# Minibinder variants against a Rubroshorea leprosula B3 domain protein

The target was a TF-B3 domain-containing protein from Rubroshorea leprosula, possibly just one domain of it.

Target sequence: MHLPDVDGGRSVDLTVNASGTQRIFGYYTRDGANRRPVLRSGWRSYVRDKGLQVGHKILFQCVDGFPQYQISAKKKIILLGQETWAEF

Starting binder, 90 residues: MILIEVYEFEGDPAYLFSSNGEMPLLPRAIRTLPDDEEEIKKFLKEEYDIDFSELEIEEDEDDPDVERAYSAFKNGKSFLVYLLKFRLPQ

Folding the sequences together gives this model.
């Protein structure tokens, strides 16, 4: 399943796997040409639940299966004297 | 007073998911400002080069701490702007 192409300023829900938990994000495309979709509701809740902070990374993925969209969070750690990114 | 939270993404969601985008969580501004339209406009223009006319209202925000929410797309980046109302202790 691909991201919906929604005309006319409609809001739909997008099911996303967030670190093994399904989350619902609002997805909206606006009336008129050249408006870009946004993830609306659900983002701030995800940030709060994960404890996301400046310095973290976000990975957005499209995979086979359901839900086909995934978000994961990574933070920098020191492992054996080297910086590396760890999923959390 | 009002809190302003800004999240910035290196593209819109359609691009990020389709390209398997990995991006740093760019500076998330959290700032206390007077709850005044001109102060909010000034902050967004100075810190993000976003004119207030470029913001789109996000009316379906379901977080009870959010008073107002906006989005923008500018210079290849997406922004989510949250205004969180809070009262100082009396």
């Amino acid at each position: 399943m691909h991201l919906p192409d929604v005309d006319g300023g409609r809001s739909v829900d997008l099911t996303v796997n967030a670190s093994g938990t399904q989350r619902i994000f609002g997805y909206y495309t606006r009336d008129g040409a050249n408006r870009r979709p946004v993830l609306r509701s659900g983002w701030r809740s995800y940030v709060r639940d994960k404890g996301l902070q400046v310095g973290h990374k976000i990975l957005f993925q499209c995979v086979d299966g359901f839900p086909q969209y995934q978000i994961s969070a990574k933070k920098k750690i020191i492992l054996l004297g080297q910086e590396t990114w760890a999923e959390f | 007073m009002i809190l302003i939270e800004v999240y910035e993404f290196e593209g819109d969601p359609a691009y990020l998911f389709s390209s398997n985008g990995e991006m740093p969580l760019l500076p998330r501004a959290i700032r206390t400002l007077p709850d005044d339209e001109e102060e909010i406009k000034k902050f967004l223009k100075e810190e993000y080069d976003i004119d207030f006319s470029e913001l789109e209202i996000e009316e379906d925000e379901d977080d009870p701490d959010v008073e107002r929410a906006y989005s923008a797309f500018k210079n290849g980046k997406s922004f989510l702007v949250y205004l969180l109302k809070f009262r100082l202790p009396q």

All structures and effects here came from computation, and none was measured experimentally.

The binder's second strand paired with the target's edge strand, through backbone hydrogen bonds from binder Gly21, Met23 and Leu25 to target Phe60, Ile58 and His56. Its first strand and first helix covered a hydrophobic patch around target Leu39, Trp43 and Phe60, while its acidic residues met surrounding arginines and lysines. Each variant was compared with the parent sequence, the best design up to that point.

## The hydrophobic patch and its charged rim

With binder Phe17 to Tyr, Glu22 to Ser and Glu59 to Phe, the binder was predicted to hold the target less firmly. No reliable placement emerged. Phe17 had sat among target Leu39, Phe60 and Ile71, where a hydroxyl may be unwelcome, and Ser22 could not keep the salt bridges to target Lys57 and Lys74. Glu59 had only grazed target Arg40.

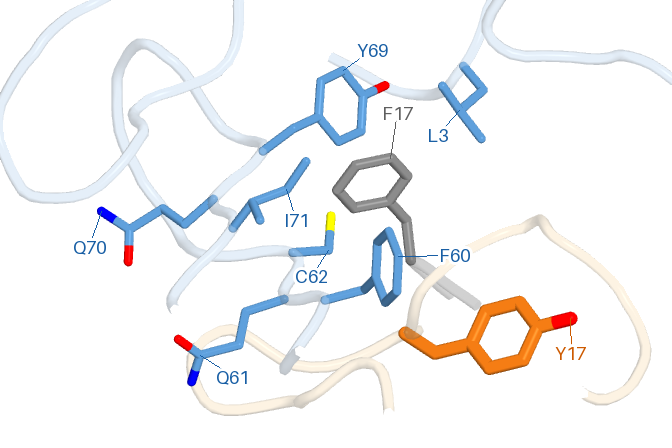
Phe17 to Tyr, overlaid on the parent's pose near target Phe60, Tyr69 and Ile71, with the old side chain gray, the new one orange and target residues blue. Here and below, any dashes link polar atoms that lie close in one sampled model; a bond that most other predictions lack is treated as absent in the text.

From what the model said, Glu5 to His, Phe9 to Ala and Glu56 to Lys together likely diminished binding greatly. The pose became uncertain. The two glutamates had paired with target Arg44 and Arg30, and Phe9 had rested against target Trp43 and Phe60, so electrostatic attraction and hydrophobic contact were probably lost together.

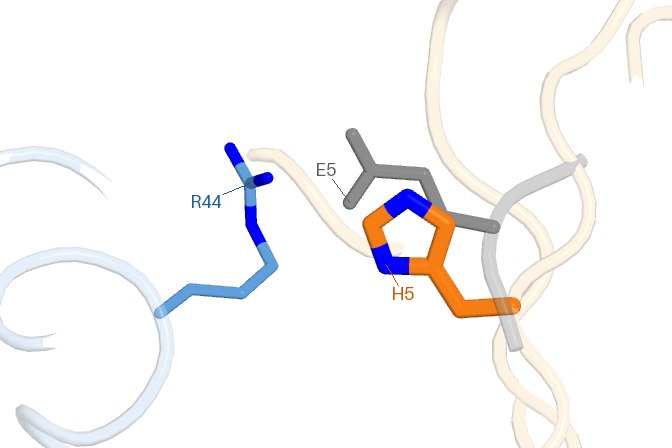
Glu5 to His beside target Arg44.

For the variant with Phe9 to Trp and Met23 to Phe, we expected weaker binding than the parent's. Both original side chains had touched target Phe60. Two bulkier rings may have crowded that area, but the model could not dock the variant dependably enough to show this.

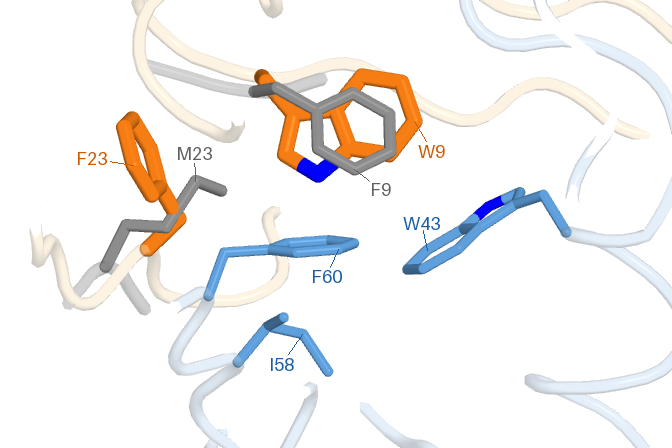
Met23 to Phe and Phe9 to Trp near target Trp43, Ile58 and Phe60.

## The paired strand and neighboring helix

Were the binder to take on Leu25 to Ser and Phe73 to Glu, the predicted result would be a loss of binding. Leu25, on the paired strand, had leaned on target Leu52 and Gln53, and Phe73, on the third strand, lay against target Arg36. No convincing complex formed, perhaps because both nonpolar surfaces were gone.

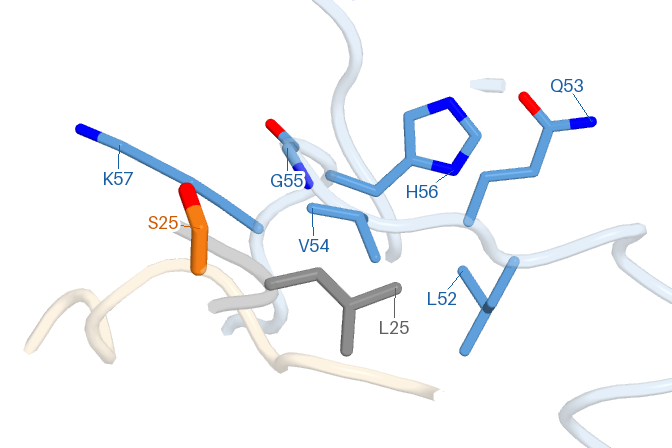
Leu25 to Ser near target Leu52, Gln53 and His56.

What Leu25 to Phe did to predicted binding was strengthen it. The residue kept its backbone hydrogen bond to target His56 and its contacts with Leu52 and Gln53, and also reached target Val47 and Ile58. The larger ring probably filled this hydrophobic corner better. This variant became the parent.

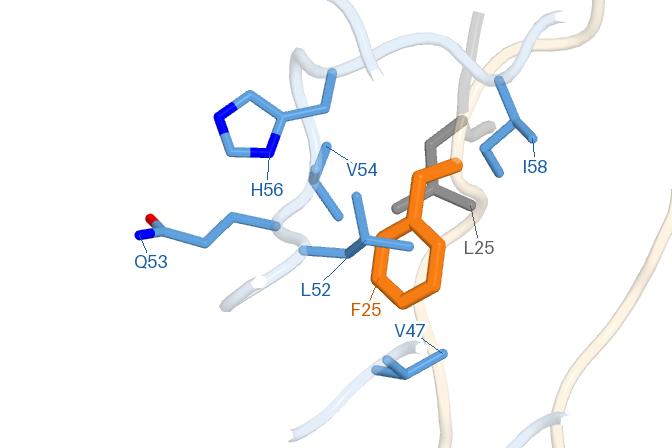
Leu25 to Phe among target Val47, Leu52, His56 and Ile58.

With Leu16 to Phe in its first helix, the binder held the target less firmly in the model. The ring added target Ile58 and Leu59 to the existing Phe60 contact. However, binder Phe17 lost a backbone hydrogen bond to target Cys62, and binder Leu80 left target Leu39. In this parent, the extra bulk may have disturbed the surrounding fit.

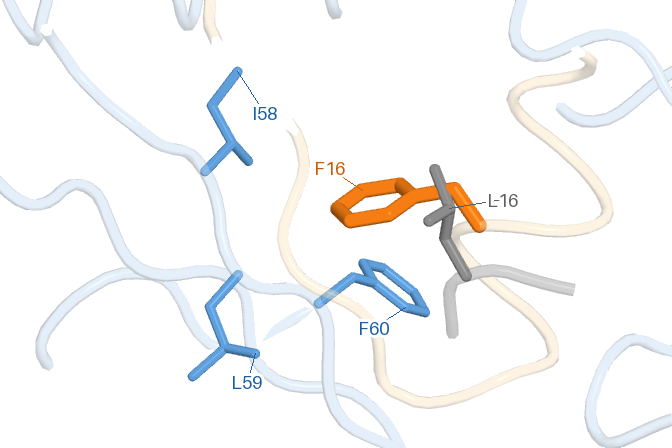
Leu16 to Phe beside target Ile58, Leu59 and Phe60.

The model suggested that Pro13 to Ile, Glu22 to Gln and Phe25 to Lys likely diminished binding sharply. It found no trustworthy pose. Pro13 had touched target Val38 and Leu39. Gln22 lacked the charge to pair with the target's lysines, and Lys25 put a charge where the ring had met nonpolar residues; either could have contributed.

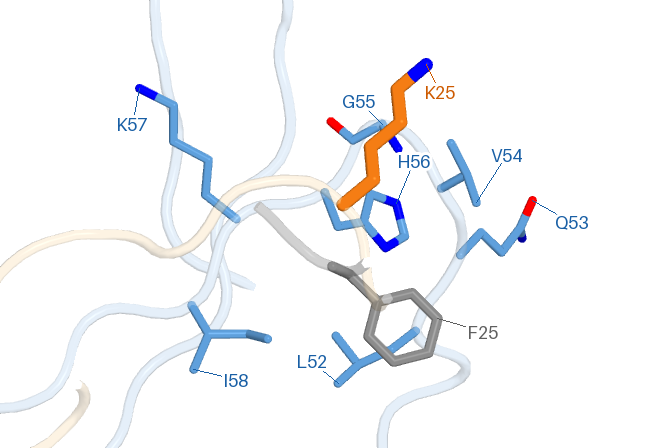
Phe25 to Lys, overlaid on the parent's pose near target Leu52, Gln53 and Ile58.

For the Phe9 to Gly variant, we expected far weaker binding than the parent's. This single mutation removed the ring lying against target Trp43 and left the docking unresolved. Glycine also favors strands poorly, so it may have loosened the binder's first strand as well.

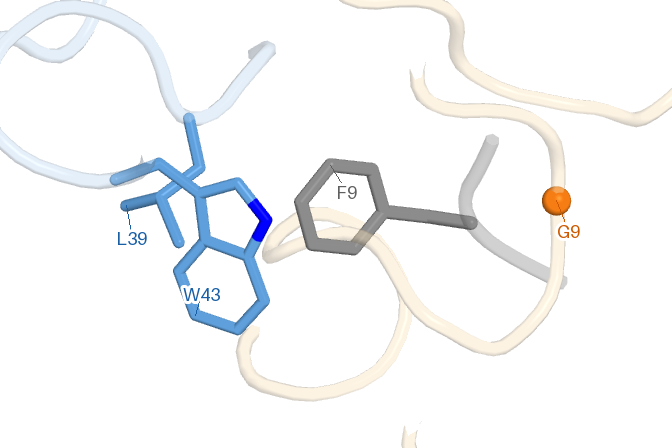
Phe9 to Gly, overlaid on the parent's pose near target Leu39 and Trp43.

## The acidic loop and the strand pairing

Adopting Met23 to Leu, Glu56 to Leu and Leu84 to Phe would, by prediction, bring a loss of binding. Leu23 kept methionine's contacts, and Phe84 still touched target Arg44. In the loop, Leu56 touched target Arg30 but gave up the salt bridge to it and a contact with target Tyr28. That was a plausible cost, though binder Leu80 also lost target Leu39.

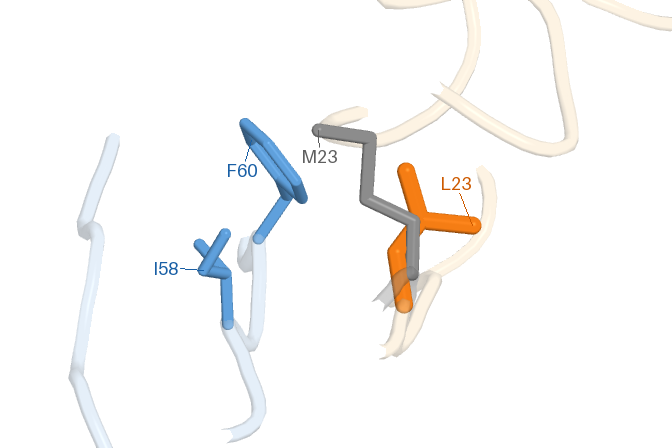
Met23 to Leu beside target Ile58 and Phe60.

What Pro13 to Leu and Glu58 to Asp did to computed binding was strengthen it, and both were carried forward. Leu13 kept target Leu39 but lost Val38, while the shorter Asp58 touched target Arg40 without the former salt bridge. Binder Phe17 gained target Gln70, and binder Leu80 lost target Arg40. These contacts did not readily explain the gain.

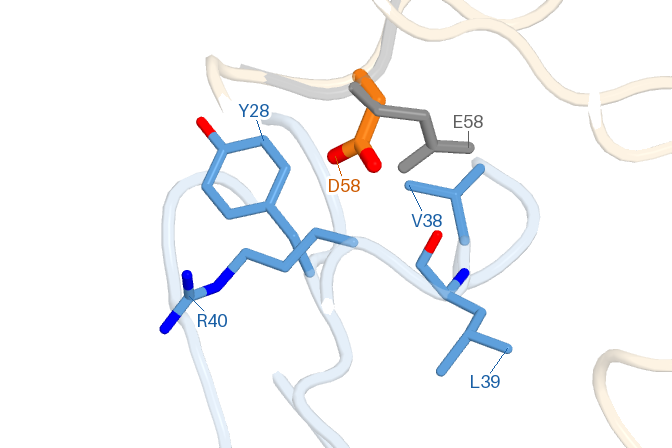
Glu58 to Asp near target Val38, Leu39 and Arg40, with the old binder overlaid on the new pose.

With Met23 to Trp, the binder was predicted to grip the target less firmly. The backbone bond to target Ile58 survived, but the side chain moved its contact from target Phe60 to Ile58. Binder Leu16 also lost Phe60, and binder Phe17 lost its bond to target Cys62 while gaining Trp43. The large indole seemed to displace the neighboring helix.

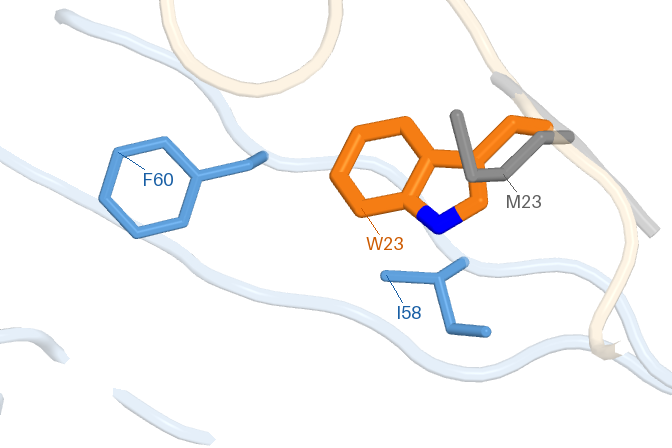
Met23 to Trp beside target Ile58 and Phe60.

From what the model said, Leu16 to Phe, Pro24 to Glu and Pro27 to Gly likely enhanced binding, and all three entered the parent. Phe16 now touched target Trp43 as well as Phe60. Glu24 met target Gly55 and Lys57, where proline had made little contact, and Gly27 only brushed target Val54. Removing two prolines may have relaxed the paired strand. Since Phe16 alone had been unfavorable earlier, it either depended on its new surroundings or was outweighed by the other mutations.

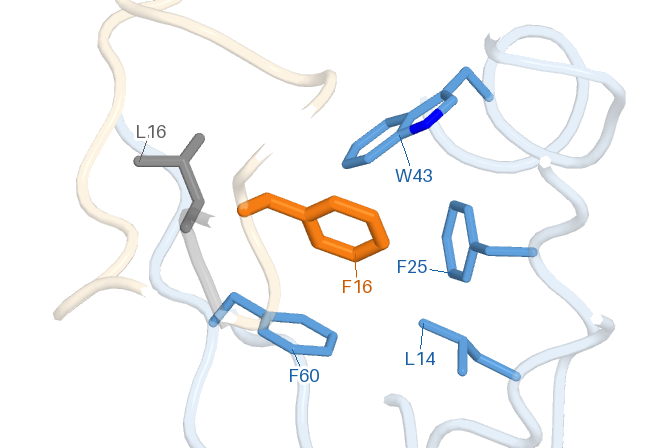
Leu16 to Phe among target Leu14, Phe25, Trp43 and Phe60.

## The target's basic residues

For the variant with Glu5 to Met, Glu22 to His and Val66 to Met, we expected much weaker binding than the parent's. No dependable pose was found. The mutations removed the acids paired with target Arg44, Lys57 and Lys74, a likely cost, and lengthened a loop residue that had touched Arg44.

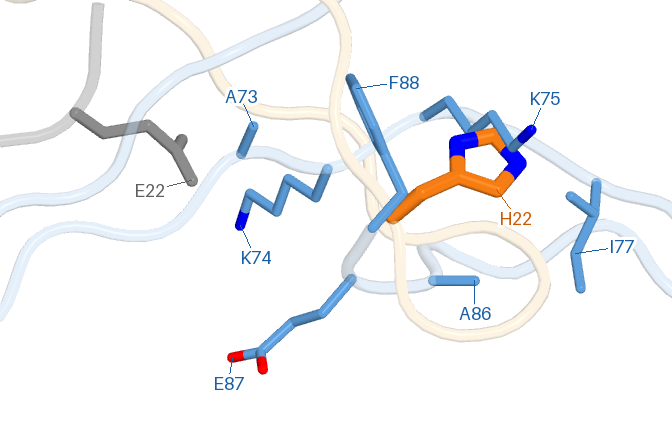
Glu22 to His, overlaid on the parent's pose near target Lys74, Lys75 and Glu87.

Were the binder to take on Asp58 to Tyr, Glu59 to Ala and Tyr82 to Leu, the modelled result would be a large loss of binding. Two loop acids near target Arg40 disappeared, along with the fourth-strand ring that had rested against target Arg44. With the binder's placement uncertain, their contributions could not be separated.

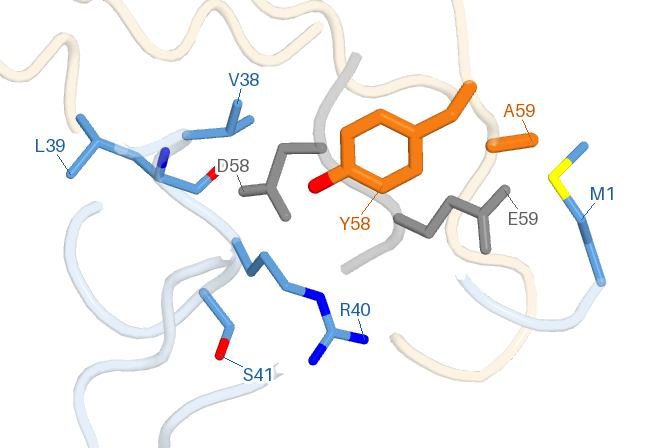
Asp58 to Tyr and Glu59 to Ala, overlaid on the parent's pose near target Leu39, Arg40 and Ser41.

What Asp58 to Glu, Asp60 to Glu and Leu80 to Glu did to predicted binding was strengthen it, giving a new parent. Glu60 formed a salt bridge with target Arg40, which the shorter aspartate had hardly reached. The restored Glu58 lay against target Val38 and Leu39, and Glu80 kept leucine's contact with target Trp43. Longer reach and added negative charge probably suited this basic surface, though no mutation was tested alone.

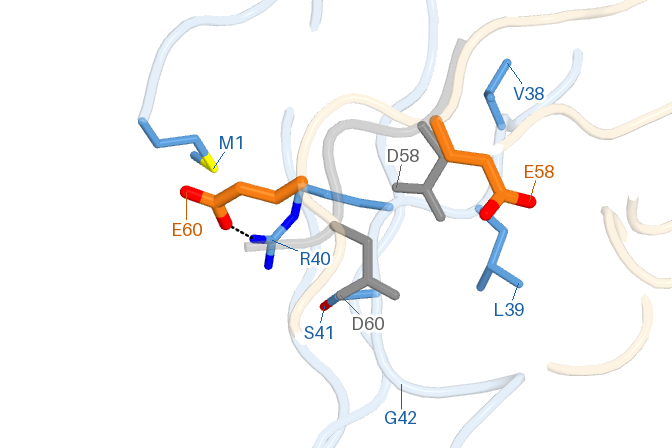
Asp58 to Glu and Asp60 to Glu near target Val38, Leu39 and Arg40.

## Around target Pro37, Trp43 and Leu52

With Ala14 to Lys, Tyr15 to Trp and Phe25 to Asn, the modelled binder held the target far less firmly. Both helix positions had touched target Arg36 and Pro37; Lys14 kept only Pro37, and Trp15 made no consistent contact. Asn25 retained the strand pairing and hydrogen-bonded to target Gln53's backbone, but lost Leu52. That bond and a new salt bridge from binder Glu80 to target Arg40 apparently could not offset the lost packing.

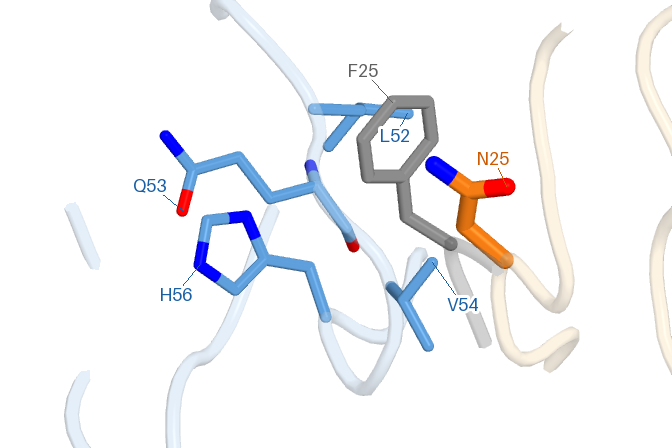
Phe25 to Asn near target Leu52, Gln53 and His56.

According to the model, Phe9 to Tyr, Gly27 to Val and Asp63 to Ala likely diminished binding substantially. The complex could not be placed with confidence. Tyr9 brought a hydroxyl to a nonpolar site formed by target Trp43, Val47 and Ile58, and Ala63 removed a salt bridge to target Arg44. Either may have mattered, as might the added bulk near target Val54.

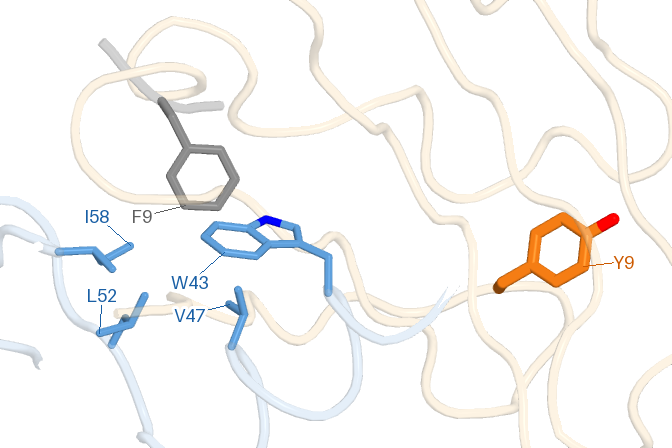
Phe9 to Tyr, overlaid on the parent's pose among target Trp43, Val47, Leu52 and Ile58.

For the variant with Ala14 to Ile, Met23 to Pro and Leu84 to Phe, we expected far weaker binding than the parent's. No credible pose emerged. Proline lacks an amide hydrogen and probably disrupted the pairing with target Ile58. Ile14 also added bulk beside target Arg36 and Pro37, whereas Leu84 had scarcely touched target Arg44.

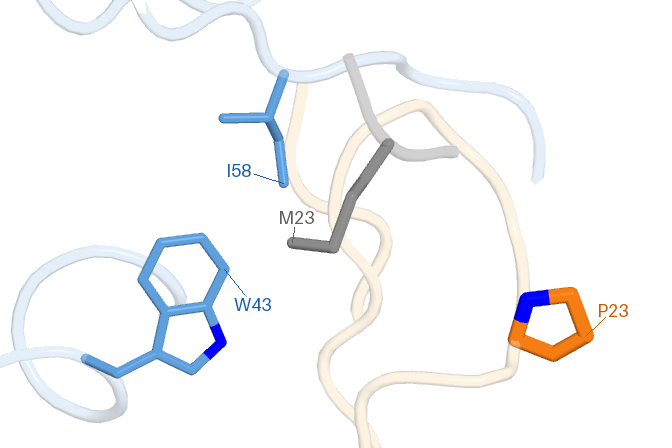
Met23 to Pro, overlaid on the parent's pose near target Trp43 and Ile58.

## What the target wants from a binder

The best design overall carried Pro13 to Leu, Leu16 to Phe, Pro24 to Glu, Leu25 to Phe, Pro27 to Gly, Asp60 to Glu and Leu80 to Glu. Its interface was modelled with confidence, and its predicted binding was far better than the starting design's.

Final binder: MILIEVYEFEGDLAYFFSSNGEMEFLGRAIRTLPDDEEEIKKFLKEEYDIDFSELEIEEEEDDPDVERAYSAFKNGKSFEVYLLKFRLPQ

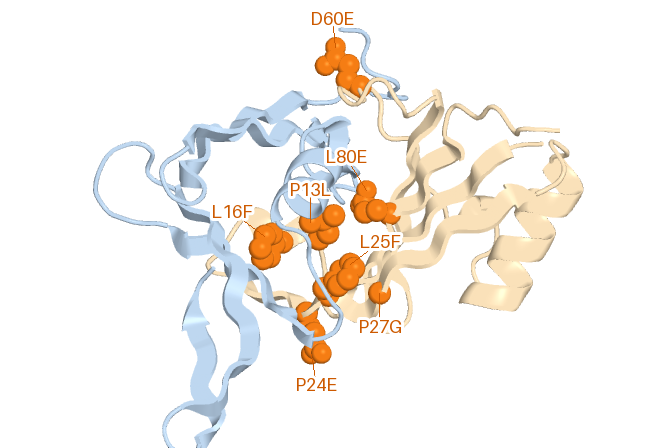
The final complex, with the target pale blue, the binder pale orange and side chains that differ from the start as orange spheres.

The predictions favored an intact strand at binder positions 21 to 25, paired with target Gly55 to Phe60. Beside it, binder Phe9, Leu13, Phe16 and Phe17 covered the hydrophobic patch around target Trp43, Ile58 and Phe60. Single mutations gave the clearest preferences: Phe over Gly at binder position 9, Met over Trp at 23, and Phe over Leu at 25, next to target Leu52. Phe16 appeared useful only in context, if at all.

Around the rim, the predictions favored acids: binder Glu5 and Asp63 facing target Arg44, Glu22 facing Lys57 and Lys74, and Glu60 facing Arg40. They argued against removing these charges, putting polar side chains at binder position 25, or placing large rings or proline at 23, although most of that evidence came from combined mutations.